# Reading a minibinder's interface with ZPR_1565

The starting design is a 68-residue helical minibinder modelled against the bacterial UPF0310 protein ZPR_1565.

Target sequence: MKERGVQYWIIVASKDHVENGVGQGIAQACHGKVTPLKRMKKGDLVIYYSSKQTFGKPEKCQEFTALGKVSDDEIYQQQVSEDFCPSRRNIEFLQCKDTSILPLIDDLQFIQNKKRWGYPFRFGMLEINKHDFDLISSQMLQ

Starting binder sequence: DDDRYGNWFEDLYYKLYQRFKKKISRNKFNELFDSFFDKMYKKLSDEELEELVNSITFEQFKALAEAQ

Modelled complex:
Amino acid sequence: MKERGVQYWIIVASKDHVENGVGQGIAQACHGKVTPLKRMKKGDLVIYYSSKQTFGKPEKCQEFTALGKVSDDEIYQQQVSEDFCPSRRNIEFLQCKDTSILPLIDDLQFIQNKKRWGYPFRFGMLEINKHDFDLISSQMLQ
Amino acid sequence: DDDRYGNWFEDLYYKLYQRFKKKISRNKFNELFDSFFDKMYKKLSDEELEELVNSITFEQFKALAEAQ
Repeated sequence: MKERGVQYWIIVASKDHVENGVGQGIAQACHGKVTPLKRMKKGDLVIYYSSKQTFGKPEKCQEFTALGKVSDDEIYQQQVSEDFCPSRRNIEFLQCKDTSILPLIDDLQFIQNKKRWGYPFRFGMLEINKHDFDLISSQMLQ
Repeated sequence: DDDRYGNWFEDLYYKLYQRFKKKISRNKFNELFDSFFDKMYKKLSDEELEELVNSITFEQFKALAEAQ
């Protein structure tokens, strides 16, 4: 019997891409790949982490920049431009404030090596436990 | 501040796409990049993969992406 409670996800995107996705109520991951989106289910919770302010530019952000709930199980493709048709899914985003990761590093259990604290983010999506989700989201909802 | 991995996968993607975008459509690039990354990640350390991405030519990229 498959036992699956609510799971908690971090998706990595530059802040400008997060803002665009929030405005449309959607999630997109890893340059529009479907496989990361298939890991989530309706009712799962998602936090965006933004290392950078703008895609392709070096200016740091280092903040959690969006918080939401996966609103259904539909994964669909949407043509954005003539040669780009990314996979997307619907997210109900909550009002929240951008929250720096820096003061949280020592308390986040998914960060096992503090000298390389960015390492868990390197593939652009990860699952975290409830403890870490609550720690981050409580700061974002203040 | 050790945030170099915080956008690592997308940085590798961006570097190659910006370099090769005039030679290939984005959809075809995405197919090749996904195959290239999956194959190279299994064989190379993170640092070796970064070095390869920084130096690879379009023809080498295609060959590695399409190799068995």

The binder's acidic N-terminal loop lies near the target's K60, Q62 and R116 to G118. Helix 1 lays aromatic side chains against target H31, F55, R122 and F123. Helix 2 runs past target D83, F84, H31, K33 and F123, and helix 3 reaches target Y119 and R122.

All structures and effects on binding here are a prediction model's presumably reasonable guesses, not measurements. Each round mutates the template, meaning the best design so far, and is judged against it.

## Round 1: F33→T

The binder's F33, in helix 2, rests against target H31. True or false: the F33→T variant and the template are predicted to bind about equally?

Result: False; the variant is predicted to bind worse and is dropped. The model cannot place it reliably. Threonine may be too small to replace the ring against the histidine or to support the binder's own fold.

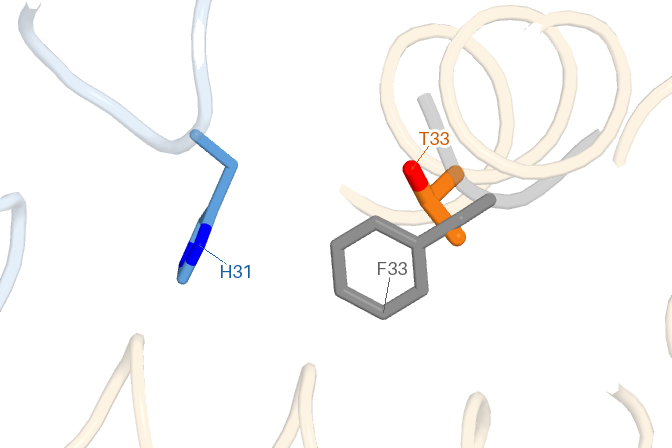
F33→T beside target H31, with the old side chain in gray, the new one in orange and target residues in blue. Each close-up shows one of several predicted models, with close polar atoms joined by dashes; the discussion ignores those that don't recur across predictions.

## Round 2: D46→S

Binder D46, in helix 3, hydrogen-bonds to target Y119 and forms a salt bridge with target R122. Up, down or flat: predicted binding after D46→S?

Result: Roughly flat, and the template stays. Serine only grazes Y119, the salt bridge disappears, and binder Y5 stops packing on R122. That charge pair seems to contribute little, perhaps because water competes for it.

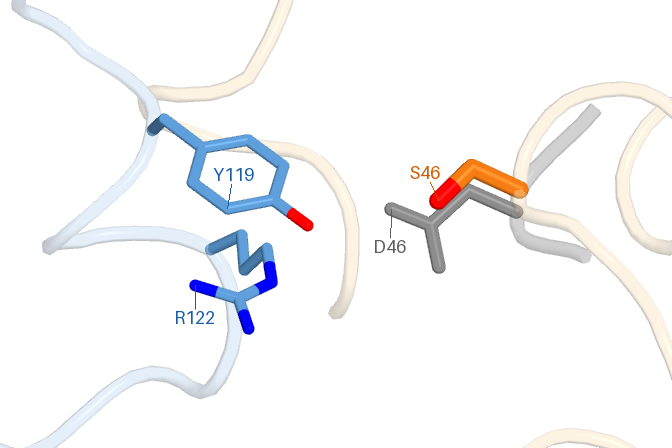
D46→S with target Y119 and R122.

## Round 3: Y41→K

Binder Y41, in helix 2, lies against target F123. What's the verdict on Y41→K?

Result: Favourable: predicted binding improves, and this variant becomes the template. Lysine still packs on F123, as its long hydrocarbon stem allows. Binder D38 gains a salt bridge with target K33 and binder N7 meets target S51, while binder F9 leaves target H31. The benefit may come from this wider settling of the interface.

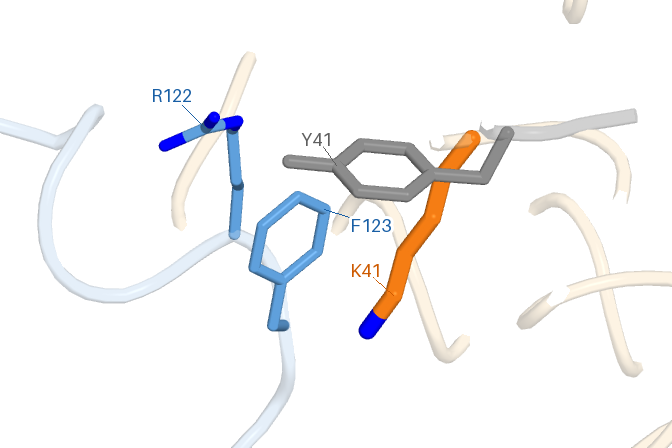
Y41→K with target R122 and F123.

## Round 4: Y13→T

In the template, the binder's Y13 reaches from helix 1 to both H31 and F55 of the target. What does Y13→T do to the interaction?

Result: It loosens the modelled interaction greatly and is discarded. Threonine keeps H31 but loses F55, and binder E10 loses its hydrogen bond to H31. New contacts from binder E10 and D11 do not compensate. A large ring is probably needed to span the two target residues.

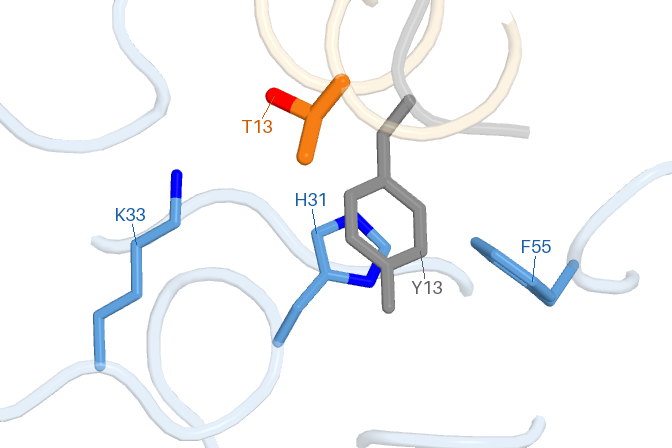
Y13→T with target H31, K33 and F55.

## Round 5: N7→T and N30→E

Binder N7, in helix 1, touches target S51 and K52, while binder N30, in helix 2, hydrogen-bonds to the backbone of target H31. Does this pair of mutations reduce predicted affinity?

Result: Yes, it does, so the template stands. T7 retains only K52. E30 packs on target H31 and F84 without the backbone bond, and binder E10 loses its hold on H31. Weaker hydrogen bonding around that histidine is a plausible cause, though either mutation could be responsible.

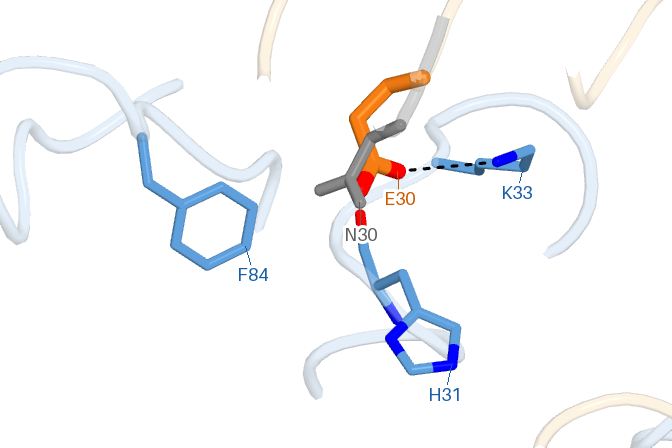
N30→E with target H31, K33 and F84.

## Round 6: N27→Q and K41→F

In helix 2, binder N27 hydrogen-bonds to the backbone of target D83 and C85 and leans on target F84. Binder K41 sits on target F123. True or false: the double mutant and the template are predicted to bind about equally?

Result: False; it is predicted to bind far worse and is dropped. No dependable bound arrangement emerges. Glutamine's extra carbon could misplace the amide against the target loop, but K41→F may share the blame.

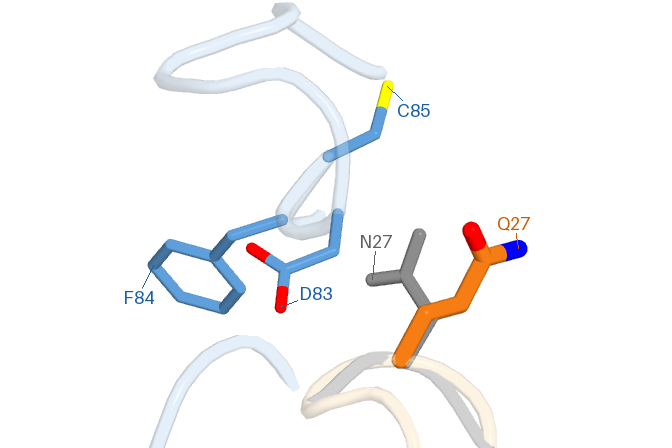
N27→Q with target D83, F84 and C85, the variant being overlaid on the earlier design's pose.

## Round 7: Y14→H, N30→S and K41→M

Binder Y14, in helix 1, covers target F55 and G56. Binder N30 bonds to the target's H31 backbone, and binder K41 meets target F123. Up, down or flat: predicted binding after these mutations?

Result: Down, and the template is unchanged. M41 keeps F123, but H14 holds only F55 and S30 hardly reaches H31. Binder Y13 also slips off F55. Thinner coverage of that target loop may outweigh the contacts binder F9 and E10 gain around target H31.

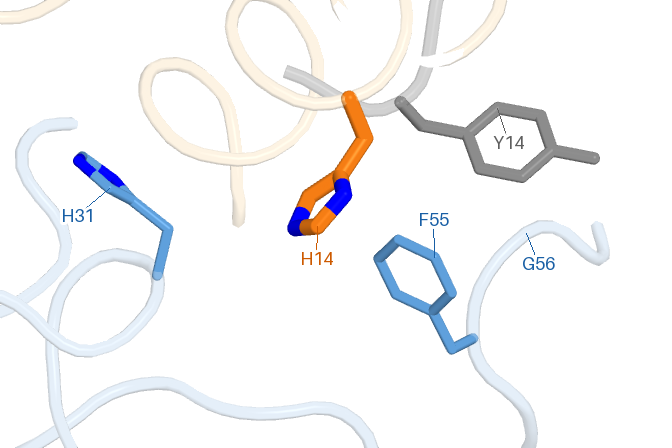
Y14→H with target H31, F55 and G56.

## Round 8: D2→G, Y5→V and Y13→I

Binder D2, in the N-terminal loop, skims target K115 to G118. Binder Y5, in helix 1, hydrogen-bonds to target R116 and packs on R116, Y119 and R122. Binder Y13 spans target H31 and F55. What's the verdict on changing them together?

Result: Strongly unfavourable, with much weaker predicted binding; none is kept. The model finds no convincing placement. Given round 4, losing Y13's ring might suffice, so this says little about positions 2 and 5 individually.

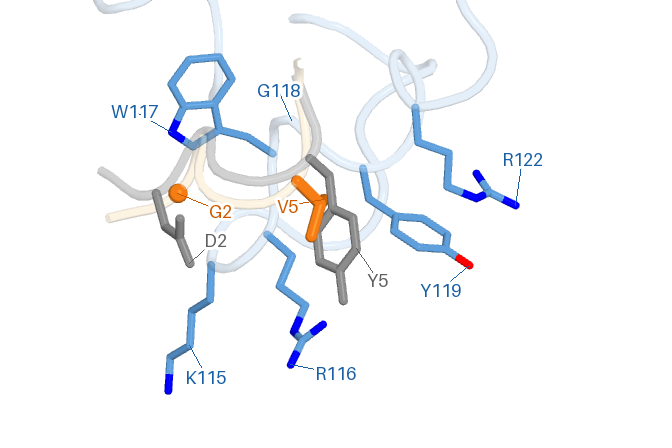
Y5→V and D2→G with target K115, R116, W117, G118, Y119 and R122.

## Round 9: Y14→M and N30→D

Binder Y14 lies across target F55 and G56, and binder N30 bonds to the backbone of target H31. What do Y14→M and N30→D do to the interaction?

Result: They loosen it in the model and are set aside. M14 keeps F55 without G56, and binder Y13 loses F55. D30 only brushes H31; unlike asparagine, charged aspartate cannot donate a hydrogen bond from its side chain. As in round 7, both positions give up contacts, so their effects cannot be separated.

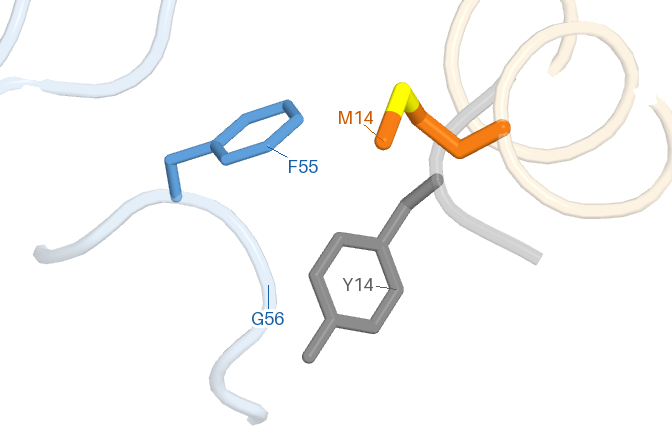
Y14→M with target F55 and G56.

## Round 10: D2→W, Y5→H and N7→W

Binder D2 lies loosely along target K115 to G118, binder Y5 engages target R116, Y119 and R122, and binder N7 touches target S51 and K52. Do these mutations reduce predicted affinity?

Result: Yes, sharply, and the template remains. W2 lands on target Y119 and W7 on target V12 and A13, while H5 just grazes target G118. Binder D3 loses target S51 and Q62. The bulky tryptophans may displace the N-terminus, or the loss of Y5's broad contact may dominate.

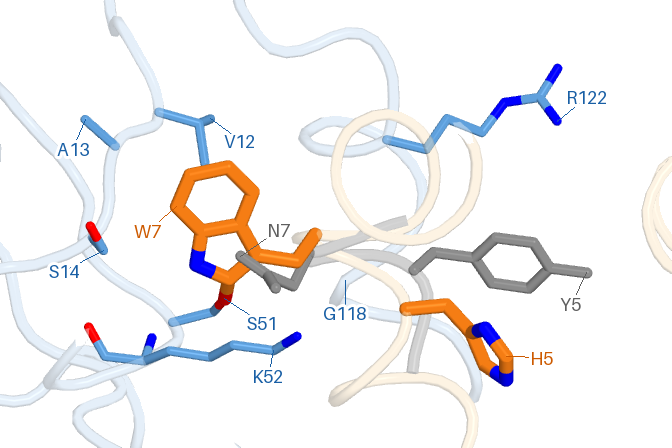
Y5→H and N7→W with target V12, A13, S14, S51, K52, G118 and R122.

## Round 11: E10→S and Y13→Q

In helix 1, binder E10 hydrogen-bonds to and packs against target H31, while binder Y13 contacts both H31 and target F55. True or false: this variant and the template are predicted to bind about equally?

Result: False; its predicted binding is far worse, and it is discarded. S10 makes only glancing contact with H31 and F55, and Q13 with H31. The histidine loses a hydrogen-bond partner and an aromatic neighbour at once, which likely explains the drop.

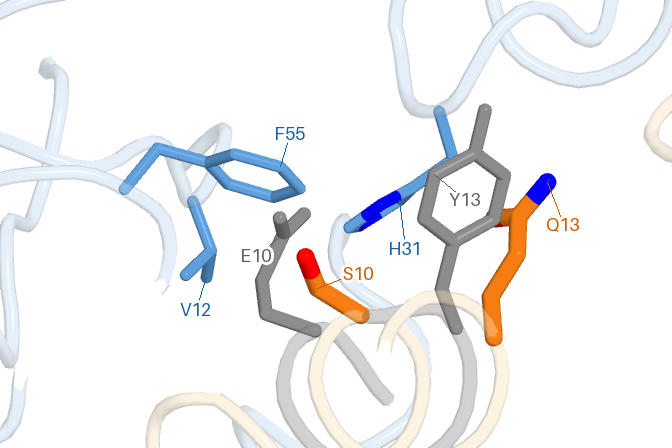
E10→S and Y13→Q with target V12, H31 and F55.

## Round 12: D1→G, E10→R and F37→L

The binder's terminal D1 brushes target Q62 and W117. Binder E10 bonds to target H31, and binder F37, in helix 2, packs on target F123. Up, down or flat: predicted binding after these mutations?

Result: Far down, so none carries forward. G1 still brushes W117 and L37 keeps F123. R10 abandons H31, packing on target A13 and F55 and hydrogen-bonding to target H17. The charge reversal is the most conspicuous suspect, though it is not tested alone.

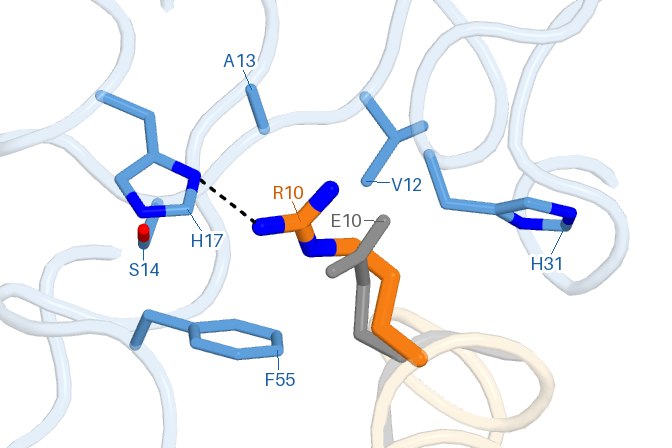
E10→R with target V12, A13, S14, H17, H31 and F55.

## Round 13: D2→E, F9→M and E10→D

Binder D2 only skims target K115 to G118. Binder F9, in helix 1, packs on target C30 and F123 and shares a backbone hydrogen bond with target R122. Binder E10 bonds to target H31. What's the verdict on this combination?

Result: Favourable: computed binding improves, and all three enter the template. E2 packs on target K115 and W117 and pairs its backbone with W117 and G118. M9 preserves the phenylalanine's contacts, while D10 keeps the H31 bond and adds target F55. A better-seated N-terminal loop may help, but the credit belongs to the set.

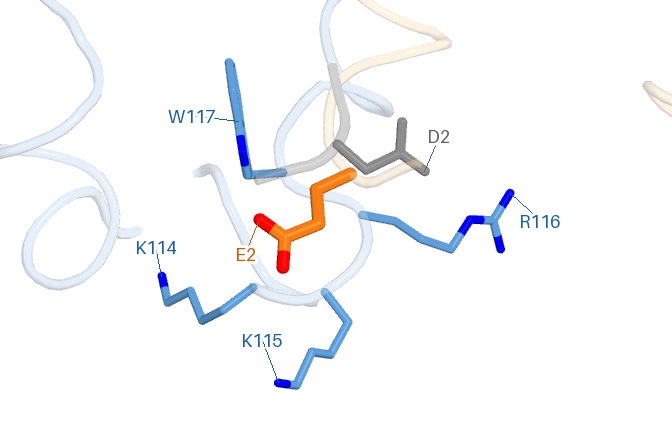
D2→E with target K114, K115, R116 and W117.

## Round 14: Y14→F

Binder Y14 rests on target F55 and G56. What does Y14→F, which removes only the hydroxyl, do to the interaction?

Result: Nothing notable; the predicted interaction holds, and the template keeps tyrosine. F14 covers the same residues, although binder N7 loses target S51. The ring apparently does the work, consistent with histidine and methionine both missing G56.

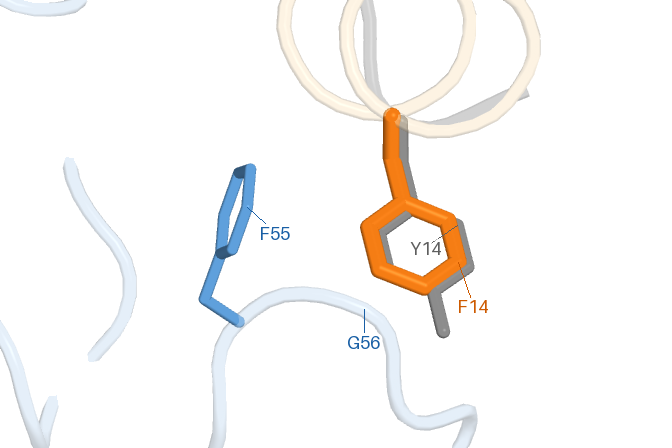
Y14→F with target F55 and G56.

## Round 15: M9→Y and D34→S

Binder M9 packs on target C30 and F123, with a backbone bond to target R122. Binder D34, in helix 2, touches target K33. Do M9→Y and D34→S reduce predicted affinity?

Result: No, they raise it, and both join the template. Y9 retains methionine's contacts and also reaches target H31. S34 keeps its packing and gains a hydrogen bond to K33. Either a fuller fit between H31 and F123 or the new polar contact could account for the gain.

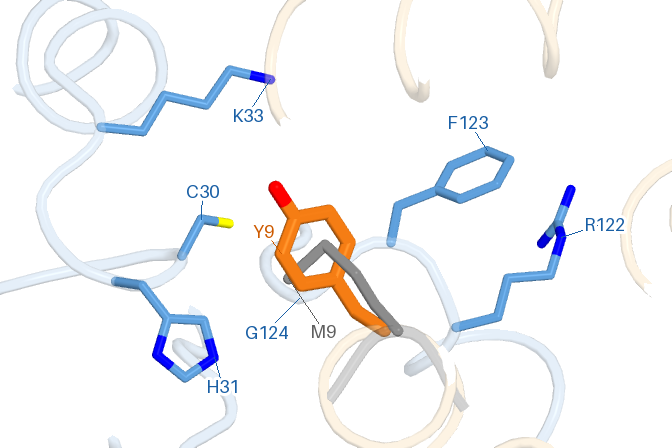
M9→Y with target C30, H31, K33, R122, F123 and G124.

## Round 16: E2→P, R26→L and F37→Y

Binder E2 packs on target K115 and W117 and makes backbone bonds to W117 and G118. In helix 2, binder R26 lies on target D83 and F84, and binder F37 on target F123. True or false: the triple mutant and the template are predicted to bind about equally?

Result: False; it is predicted to bind worse and is dropped. P2 keeps the backbone bonds but loses K115, and L26 retains arginine's contacts. Y37 gains a hydrogen bond to the target's R122 backbone, while binder Y9 loses its own and binder W8 leaves F123. The added hydroxyl may intrude on an already well-filled site.

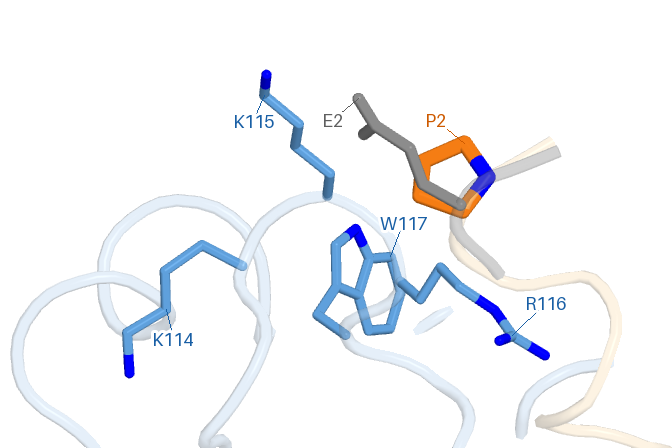
E2→P with target K114, K115, R116 and W117.

## Round 17: E2→M and Y13→L

Binder E2 lies along target K115, W117 and G118, and binder Y13 bridges target H31 and F55. Up, down or flat: predicted binding after E2→M and Y13→L?

Result: Steeply down, and the template stands. M2 reproduces glutamate's contacts, but L13 reaches only H31, and binder Y9 loses target F123. The echo of round 4 points toward position 13, where hydrophobicity alone seems not to replace the ring.

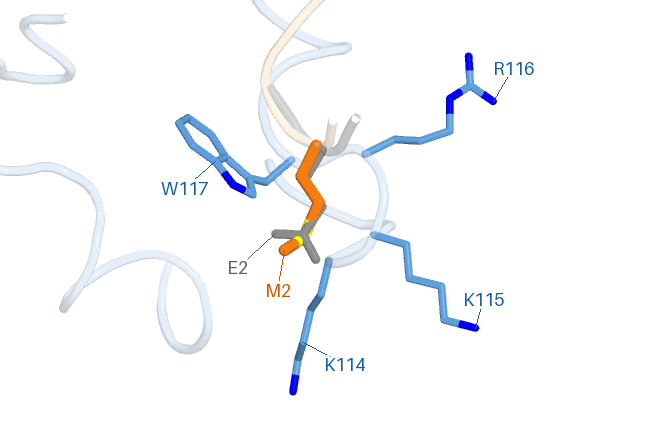
E2→M with target K114, K115, R116 and W117.

## Round 18: Y9→Q

Binder Y9 nestles against target C30, H31 and F123 and makes a backbone bond to target R122. What's the verdict on Y9→Q?

Result: Unfavourable, with weaker predicted binding, so tyrosine stays. Q9 only skims target C30, R122, F123 and G124, and binder Y5's renewed hold on target R116 does not make up for it. Phenylalanine, methionine and tyrosine all pack here, suggesting that the site prefers a large, mostly nonpolar side chain.

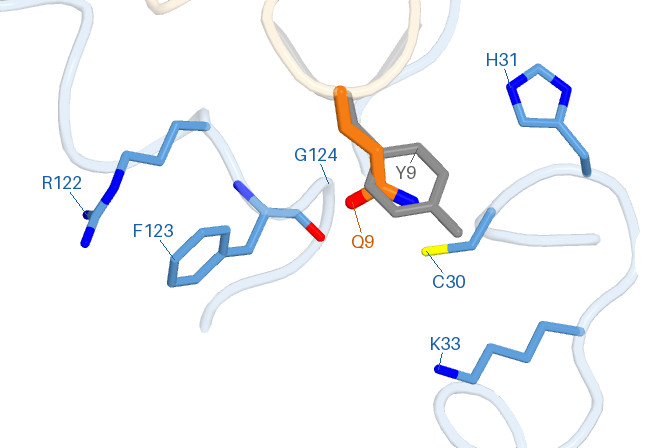
Y9→Q with target C30, H31, K33, R122, F123 and G124.

## The best design and what the target wants

The best design is the template from round 15, carrying D2→E, F9→Y, E10→D, D34→S and Y41→K. It is predicted to bind far better than the start, with a confidently modelled interface.

Final binder sequence: DEDRYGNWYDDLYYKLYQRFKKKISRNKFNELFSSFFDKMKKKLSDEELEELVNSITFEQFKALAEAQ

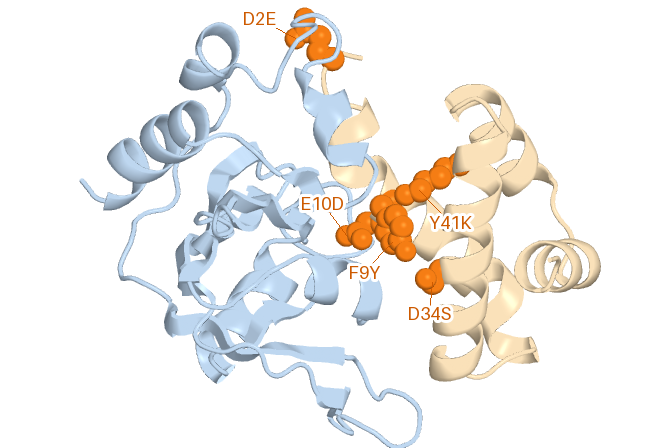
The whole final complex, with the target in pale blue, the binder in pale orange and side chains that differ from the start as orange spheres.

The predictions favor a binder whose first helix covers target H31, F55 and F123 with large side chains. The clearest case is Y13, bridging H31 and F55: every variant replacing it has far weaker predicted binding. Binder position 9 suits a bulky, mostly nonpolar residue, and position 14 a tyrosine or phenylalanine ring. Position 10 appears to want an acid that hydrogen-bonds to H31.

Around this core, the predictions favor lysine over tyrosine at binder position 41, beside target F123, and keeping phenylalanine at 33. Combined mutations give weaker support for binder E2 along target K115 to G118, Y5 on target Y119 and R122, S34 at target K33, F37 on target F123, and N27 and N30 bonding to the target backbone. Binder D46's salt bridge appears dispensable.

The changes to avoid, by these predictions, are removing the ring at binder position 13, placing glutamine at 9 and shrinking 33 to threonine. More tentatively, they also argue against a positive charge at 10 and tryptophans at 2 and 7.